The target is a bacterial protein with a HicB-like antitoxin domain, of the kind found in toxin-antitoxin systems. The site is a helix that mixes glutamates with hydrophobic side chains, along with neighboring loops and a little of a strand.

Target sequence: MQRRFKVILEKNDSNGYTVTVPALPGCVTQGKNKSEALERIREAIQGYLEALEIEGLPMPESDIDVAEVEVAYGV

The binder is an antibody Fv, with residues numbered sequentially along each chain.

Starting sequences: VH: QVQLVQSGAEVKKPGASVKVSCKASGYTFGGYFMNWMRQAPGQGLEWMGWIFVAYGYTKYADKFQGRVTFTLDTSISTAYMELSRLRSDDTAVYYCARLPQGTLSDKDYWGQGTLVTVSS VL: DVVMTQSPLSLPVTLGQPASISCRSSQSLLYKNGNNYLHWYLQKPGQSPQLLIYKASNRASGVPDRFSGSGSGTDFTLKISRVEAEDVGVYYCMQKLHLPKTFGQGTKLEIK

In silico complex, binder last:
């Protein structure tokens, strides 16, 4: 089964990337560049979901939505 | 570097309770199972249960159900195991461990162990 | 409870020679996704256990390639192609598919 998960990449203090998965609390990894970070988070997601299945825990529903909001500030 | 650091050795009388802490550092405390094992002197390893840190779900081995409680303090990245109504055969080294789940590392992480001695 | 049976329980080995440890499970550890949830640990004297092999045949990070795991279902084997002094300790198999999770009795490897 294939599922899509949105991830958040943030540049970290080591000039690499920290990746989080909003739909999977605590699913976090790091990589030296975006390519490594995305590969590692893919593996982390697979392990996370596999563990939930084996232990009989609830699977997360679907992924989250992302939106952009424009705001005025400073005036 | 990933570390699990457990609280120090304890000496208890039968009937008392013990609470062992396991502080995680060097990785994000959240998206995995913290397992608890014990090892009586000269004996093999015994799984006691796990807590899923993201949601606080727990599973206890039937043998310990009713006597053991796993809890978390996420603000200090610490897991706890409390075992009540202690008896002499609860004397063991207690370990916390993050076991592999296909995450960042294909390596596990174990605490250093906490010796709990139950004697009158 | 799933019973994990290791053989031998005591394993004296000459340095540089191969070693083999058997682990048998009372229930299949093969899951519908094709994975066997059988893991091998080494507990060196005075230390916490450390992972050697996960999911029957995968070497953990930093584990020398002289360690290999094989088997499926109920019968599993850990092999060390050439035993070194640092390999001394107690080897455990562990199943993580069924509740409660269970360990084998341990195999004590010693240099003779």
């Amino acid at each position: 089964m294939q599922r899509r998960f949105k991830v958040i990449l943030e540049k970290n203090d080591s000039n690499g990337y920290t990746v989080t998965v909003p739909a999977l609390p605590g699913c976090v990894t790091q990589g030296k560049n975006k390519s490594e970070a995305l590969e590692r988070i893919r593996e982390a997601i697979q392990g996370y979901l596999e563990a939930l299945e084996i232990e009989g825990l609830p699977m997360p529903e679907s992924d989250i939505d992302v939106a952009e909001v424009e705001v005025a500030y400073g005036v | 570097q990933v570390q699990l650091v457990q609280s120090g050795a304890e000496v208890k009388k039968p009937g008392a309770s013990v609470k062992v802490s396991c502080k995680a550092s060097g990785y994000t405390f959240g998206g995995y199972f913290m397992n608890w094992m014990r090892q009586a002197p000269g004996q093999g390893l015994e799984w006691m249960g796990w807590i899923f840190v993201a949601y606080g779900y727990t599973k206890y081995a039937d043998k310990f159900q009713g006597r053991v409680t796993f809890t978390l303090d996420t603000s200090i990245s610490t897991a706890y195991m409390e075992l009540s109504r202690l008896r002499s055969d609860d004397t063991a080294v207690y370990y916390c461990a993050r076991l592999p789940q296909g995450t960042l590392s294909d390596k596990d992480y174990w605490g250093q162990g906490t010796l709990v001695t139950v004697s009158s | 409870d799933v019973v994990m049976t290791q053989s031998p329980l005591s394993l004296p080995v000459t340095l540089g020679q191969p070693a083999s440890i058997s682990c048998r499970s009372s229930q299949s550890l093969l899951y519908k996704n094709g994975n066997n949830y059988l893991h091998w640990y080494l507990q060196k004297p005075g230390q916490s256990p450390q992972l050697l092999i996960y999911k029957a045949s995968n070497r953990a990070s930093g584990v020398p390639d002289r360690f290999s795991g094989s088997g499926s279902g109920t019968d599993f084997t850990l092999k060390i192609s050439r035993v070194e002094a640092e390999d001394v300790g107690v080897y455990y198999c562990m199943q993580k598919l069924h509740l409660p999770k269970t360990f084998g009795q341990g195999t004590k490897l010693e240099i003779k």

At the start, heavy Phe33, Trp50, Phe52 and Tyr57 gather around target Leu57, while the light chain meets target Glu50, Glu53, Ile54 and Glu55. All structures and binding effects here are computed, not measured, and may be mistaken. Each trial is compared with the best design so far, the incumbent.

## Trial 1: Light 33

When it comes to light asparagine 33 to serine, predicted binding stays about where it was. Serine hydrogen-bonds to target Glu50, which asparagine only grazes. But light Lys55 loses its salt bridge to that glutamate, and light Tyr31 shifts its packing from target Glu53 to Glu50. The gains and losses may cancel, and the edit is dropped.

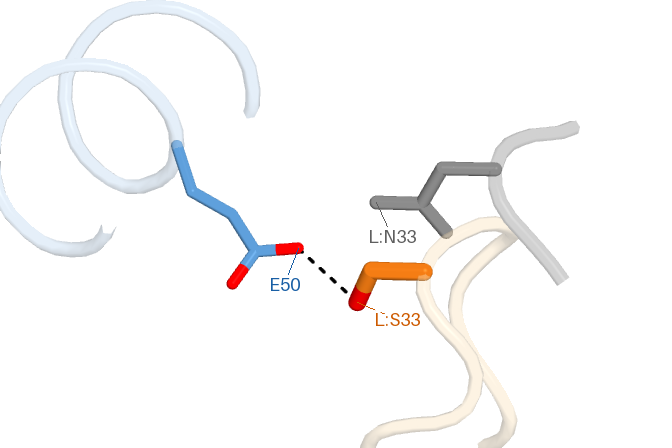
Light asparagine 33 to serine near target Glu50, with the old side chain gray, the new one orange and the target blue. In every panel, a dashed line is a polar contact in that particular model; a bond that most other predictions lack is treated as absent in the text.

## Trial 2: Heavy 30

For heavy glycine 30 to tryptophan, the computed verdict is neutral for binding. Glycine skims target Pro25 and Gly26, while tryptophan rests against Gly26. The added bulk brings no evident benefit, so the starting design stays.

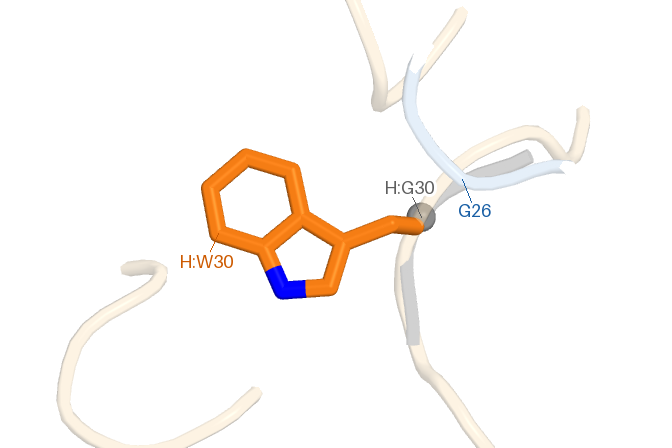
Heavy glycine 30 to tryptophan, beside target Gly26.

## Trial 3: Heavy 57

With heavy tyrosine 57 to glutamate, modelled binding strength is higher than the incumbent's. Tyrosine lies against target Leu57 and Pro58, and glutamate keeps only the Leu57 contact.

Nearby, heavy Tyr55 leaves target Pro25, settles against target Leu52 and Leu57, and hydrogen-bonds to the backbone of Pro58. Removing one ring may let its neighbor find a better seat. This design becomes the incumbent.

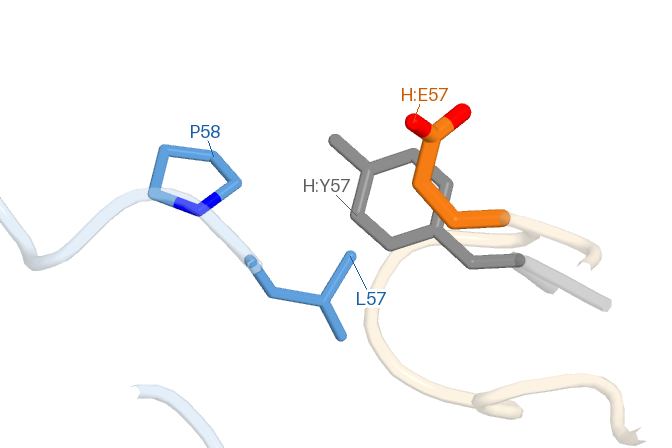
Heavy tyrosine 57 to glutamate, with target Leu57 and Pro58.

## Trial 4: Heavy 104

If we change heavy leucine 104 to glycine, the antibody is expected to bind about as strongly. Packing against target Glu43 dwindles to a faint touch, suggesting that this contact contributes little. The incumbent keeps leucine.

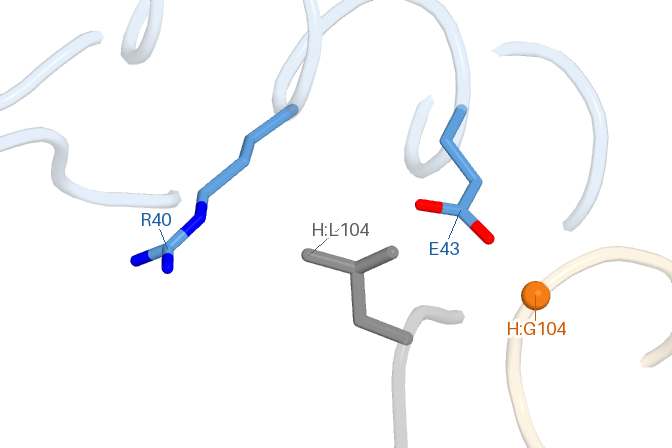
Heavy leucine 104 to glycine, near target Arg40 and Glu43.

## Trial 5: Heavy 33 and 57

On this prediction, heavy phenylalanine 33 to tyrosine with heavy glutamate 57 to leucine would make binding far weaker. The ring at heavy 33 keeps target Glu55 and Leu57 but loses Ala51, while heavy 57 still touches target Leu57. The added hydroxyl may fit poorly in a hydrophobic spot, though either edit could be responsible. Both are discarded.

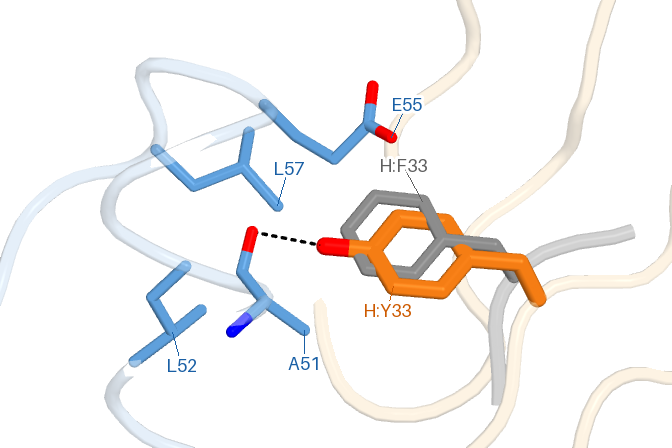
Heavy phenylalanine 33 to tyrosine, among target Ala51, Leu52, Glu55 and Leu57.

## Trial 6: Heavy 50 and 52

As for heavy tryptophan 50 to arginine with heavy phenylalanine 52 to valine, predicted binding gets much worse. Arginine forms a salt bridge with target Glu55, replacing tryptophan's hydrogen bond there and its packing against Glu55 and Leu57. Valine reaches target Leu57 but loses phenylalanine's contacts with Tyr48 and Leu52.

Heavy Tyr55 also lets go of target Leu52 and Pro58. A charge pair apparently cannot repay so much lost aromatic packing, and neither edit is kept.

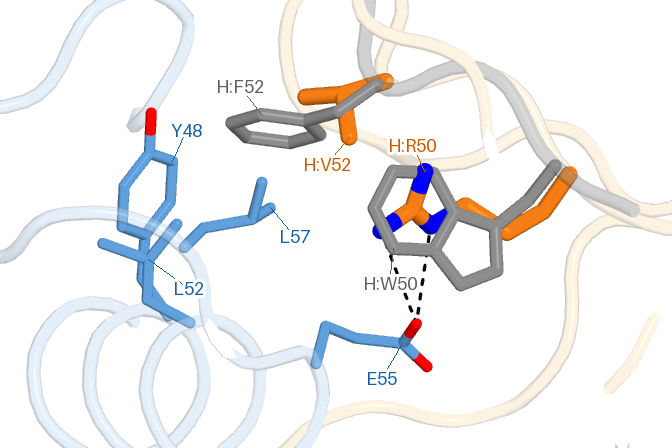
Heavy tryptophan 50 to arginine and phenylalanine 52 to valine, with target Tyr48, Leu52, Glu55 and Leu57.

## Trial 7: Heavy 30 and 53

The edits are heavy glycine 30 to leucine and heavy valine 53 to proline, and the computed verdict is stabilizing for binding. Leucine leans on target Gly26, which glycine hardly reaches. Heavy 53 has no lasting target contact before or after.

Tryptophan at heavy 30 also reaches Gly26, without benefit, so that contact alone is a thin explanation. Leucine may fit better, or proline may stiffen its loop. Both edits enter the incumbent.

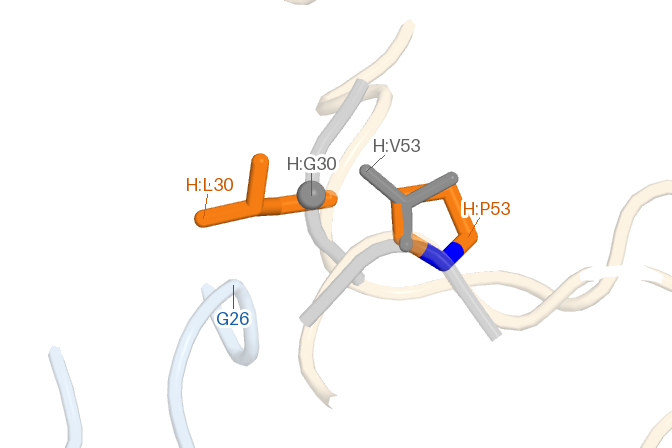
Heavy glycine 30 to leucine and valine 53 to proline, with target Gly26.

## Trial 8: Heavy 33 and light 31

With heavy phenylalanine 33 to arginine and light tyrosine 31 to threonine, predicted binding strength falls far below the incumbent's. The phenylalanine contacts target Ala51, Glu55 and Leu57, and the tyrosine holds target Glu53 and Ile54. The variant cannot be placed reliably on the target, so its contacts are unknown. Losing both rings plausibly removes important packing, and the pair is rejected.

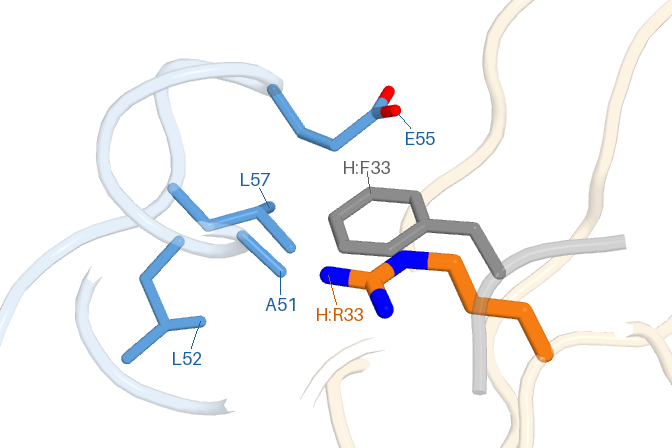
Heavy phenylalanine 33 to arginine, with target Ala51, Leu52, Glu55 and Leu57.

## Trial 9: Light 35

If the edit is light asparagine 35 to lysine, the antibody is expected to bind about as well. In the incumbent, asparagine only brushes target Glu50, whereas lysine forms a salt bridge with it. The cost of taking charges out of water may offset their attraction. The incumbent stands.

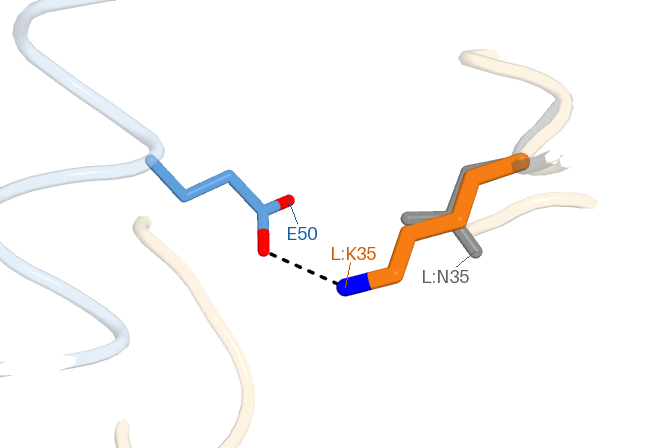
Light asparagine 35 to lysine, beside target Glu50.

## Trial 10: Heavy 106

On this prediction, heavy aspartate 106 to asparagine would make no real difference to binding. Neither residue holds a steady contact with the target. Removing a negative charge here seems not to help, despite the acidic site, and aspartate stays.

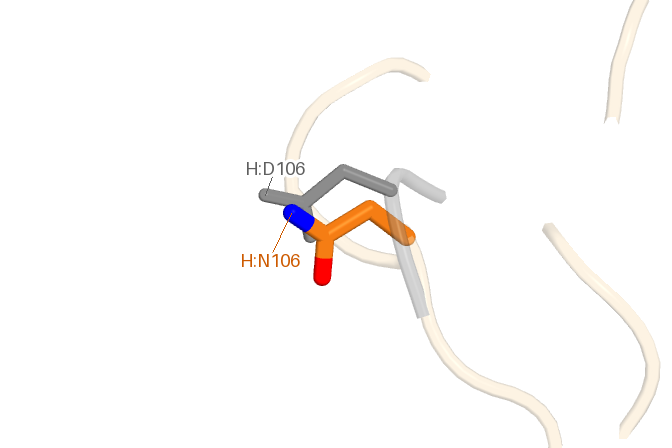
Heavy aspartate 106 to asparagine, with no target residue close enough to draw.

## Trial 11: Heavy 106 and light 35

When heavy aspartate 106 to asparagine joins light asparagine 35 to lysine, predicted binding holds level. Lysine again bridges to target Glu50, and heavy 106 remains out of contact. Two individually neutral edits show no added benefit together, and neither is adopted.

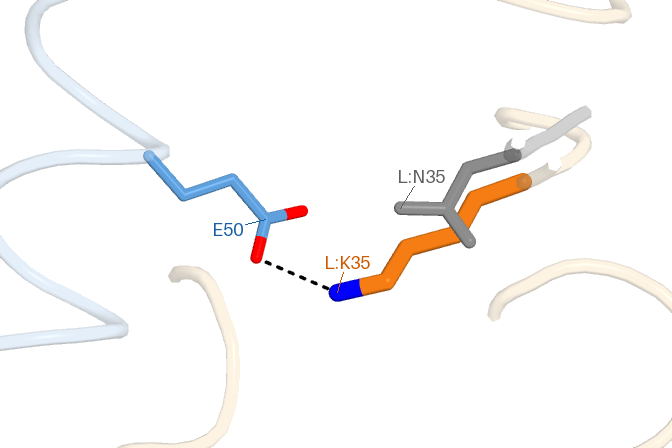
Light asparagine 35 to lysine, with target Glu50.

## Trial 12: Heavy 106 and light 99

For heavy aspartate 106 to asparagine with light leucine 99 to serine, the modelled verdict is neutral. Heavy 106 still has no steady partner, and serine gives up leucine's glancing touch on target Glu55. Little changes at the interface, and the incumbent remains.

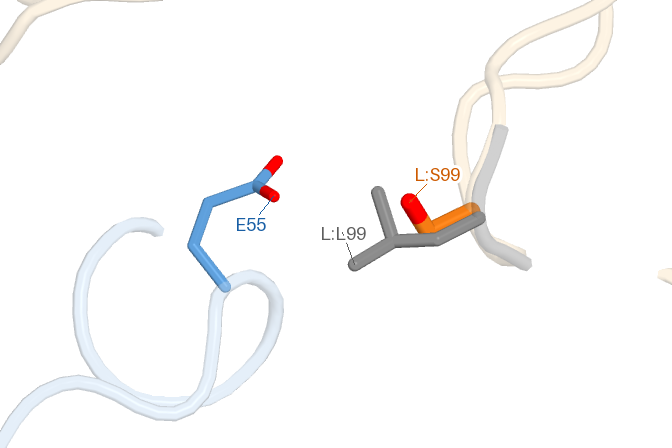
Light leucine 99 to serine, near target Glu55.

## Trial 13: Heavy 102 and light 31

Computed binding strength for heavy glycine 102 to asparagine with light tyrosine 31 to lysine seems level with the incumbent's. Asparagine rests on target Gly47, where glycine only skims Gly47 and Glu50. Meanwhile, heavy Leu30 loses target Gly26.

Lysine preserves tyrosine's packing against target Glu53 and Ile54 and replaces the hydrogen bond to Glu53 with a salt bridge. Its long carbon chain may stand in for the ring. The edits are not kept.

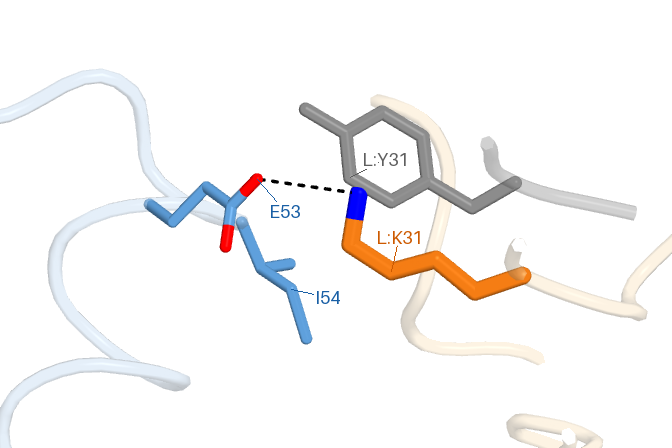
Light tyrosine 31 to lysine, with target Glu53 and Ile54.

## Trial 14: Heavy 31 and 103

If we change heavy glycine 31 to serine and heavy threonine 103 to glycine, the antibody is predicted to bind less strongly. Serine trades faint contacts with target Pro25, Gly26 and Tyr48 for a hydrogen bond to Gly26's backbone. Of threonine's slight touches on target Glu43, Gln46, Gly47 and Glu50, only Gly47 remains.

Elsewhere, heavy Thr28 loses target Gly26, and heavy Phe52 loses target Leu52. Disturbed packing or a looser loop may outweigh the new bond. Both edits are dropped.

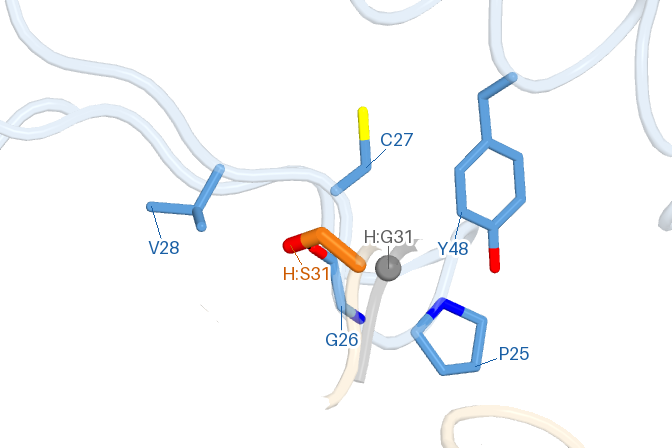
Heavy glycine 31 to serine, among target Pro25, Gly26, Cys27, Val28 and Tyr48.

## Trial 15: Light 37

On this prediction, light tyrosine 37 to histidine would leave binding much the same. The smaller ring keeps target Ile54 but loses its packing and hydrogen bond with Glu50. Perhaps in compensation, light Tyr31 moves its packing from target Glu53 to Glu50, and light Leu97 meets target Ile54. Tyrosine stays.

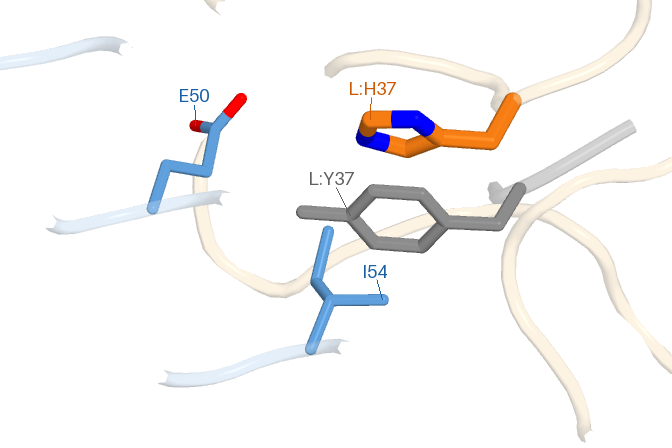
Light tyrosine 37 to histidine, with target Glu50 and Ile54.

## Trial 16: Heavy 108 and light 99

When it comes to heavy aspartate 108 to alanine with light leucine 99 to serine, predicted binding hardly moves. Heavy 108 has no stable target contact in either form, and light 99 sheds only its marginal touch on target Glu55. The incumbent is unchanged.

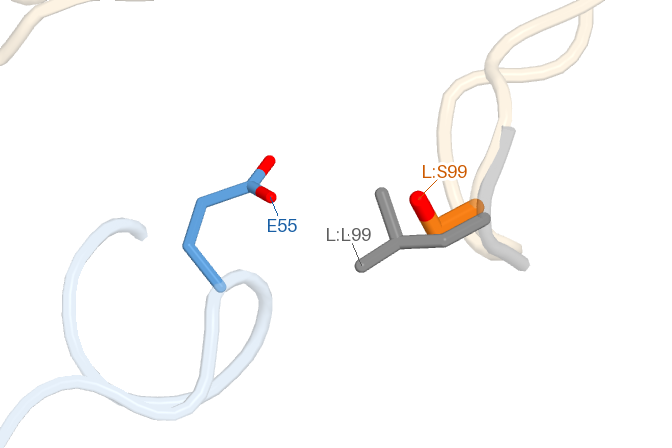
Light leucine 99 to serine, beside target Glu55.

## What this target wants

The best design comes from trial 7 and carries heavy glycine 30 to leucine, valine 53 to proline and tyrosine 57 to glutamate. It is predicted to bind far better than the start, with moderate confidence in the modelled interface.

Final sequences: VH: QVQLVQSGAEVKKPGASVKVSCKASGYTFLGYFMNWMRQAPGQGLEWMGWIFPAYGETKYADKFQGRVTFTLDTSISTAYMELSRLRSDDTAVYYCARLPQGTLSDKDYWGQGTLVTVSS VL: DVVMTQSPLSLPVTLGQPASISCRSSQSLLYKNGNNYLHWYLQKPGQSPQLLIYKASNRASGVPDRFSGSGSGTDFTLKISRVEAEDVGVYYCMQKLHLPKTFGQGTKLEIK

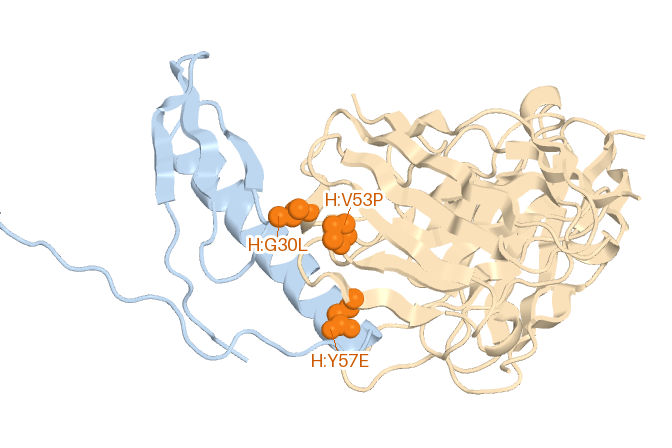
The final complex, with the target pale blue, the binder pale orange and side chains that differ from the start as orange spheres.

The predictions favor an aromatic cluster of heavy Phe33, Trp50, Phe52 and Tyr55 over target Tyr48, Ala51, Leu52, Glu55 and Leu57. Beside it, they prefer glutamate to tyrosine at heavy 57, and they favor heavy Leu30 and Pro53 as a pair.

The light chain supplies Lys55 and Lys101 to pair with target Glu50 and Glu55. Light 31 and 37 appear to suit side chains that combine a polar group with enough surface to cover target Ile54.

Extra salt bridges or hydrogen bonds to target Glu50 bring no predicted gain. Above all, the predictions argue against shrinking the heavy-chain aromatics at 33, 50 and 52 or making them more polar: every large loss includes such an edit, though always alongside a second change.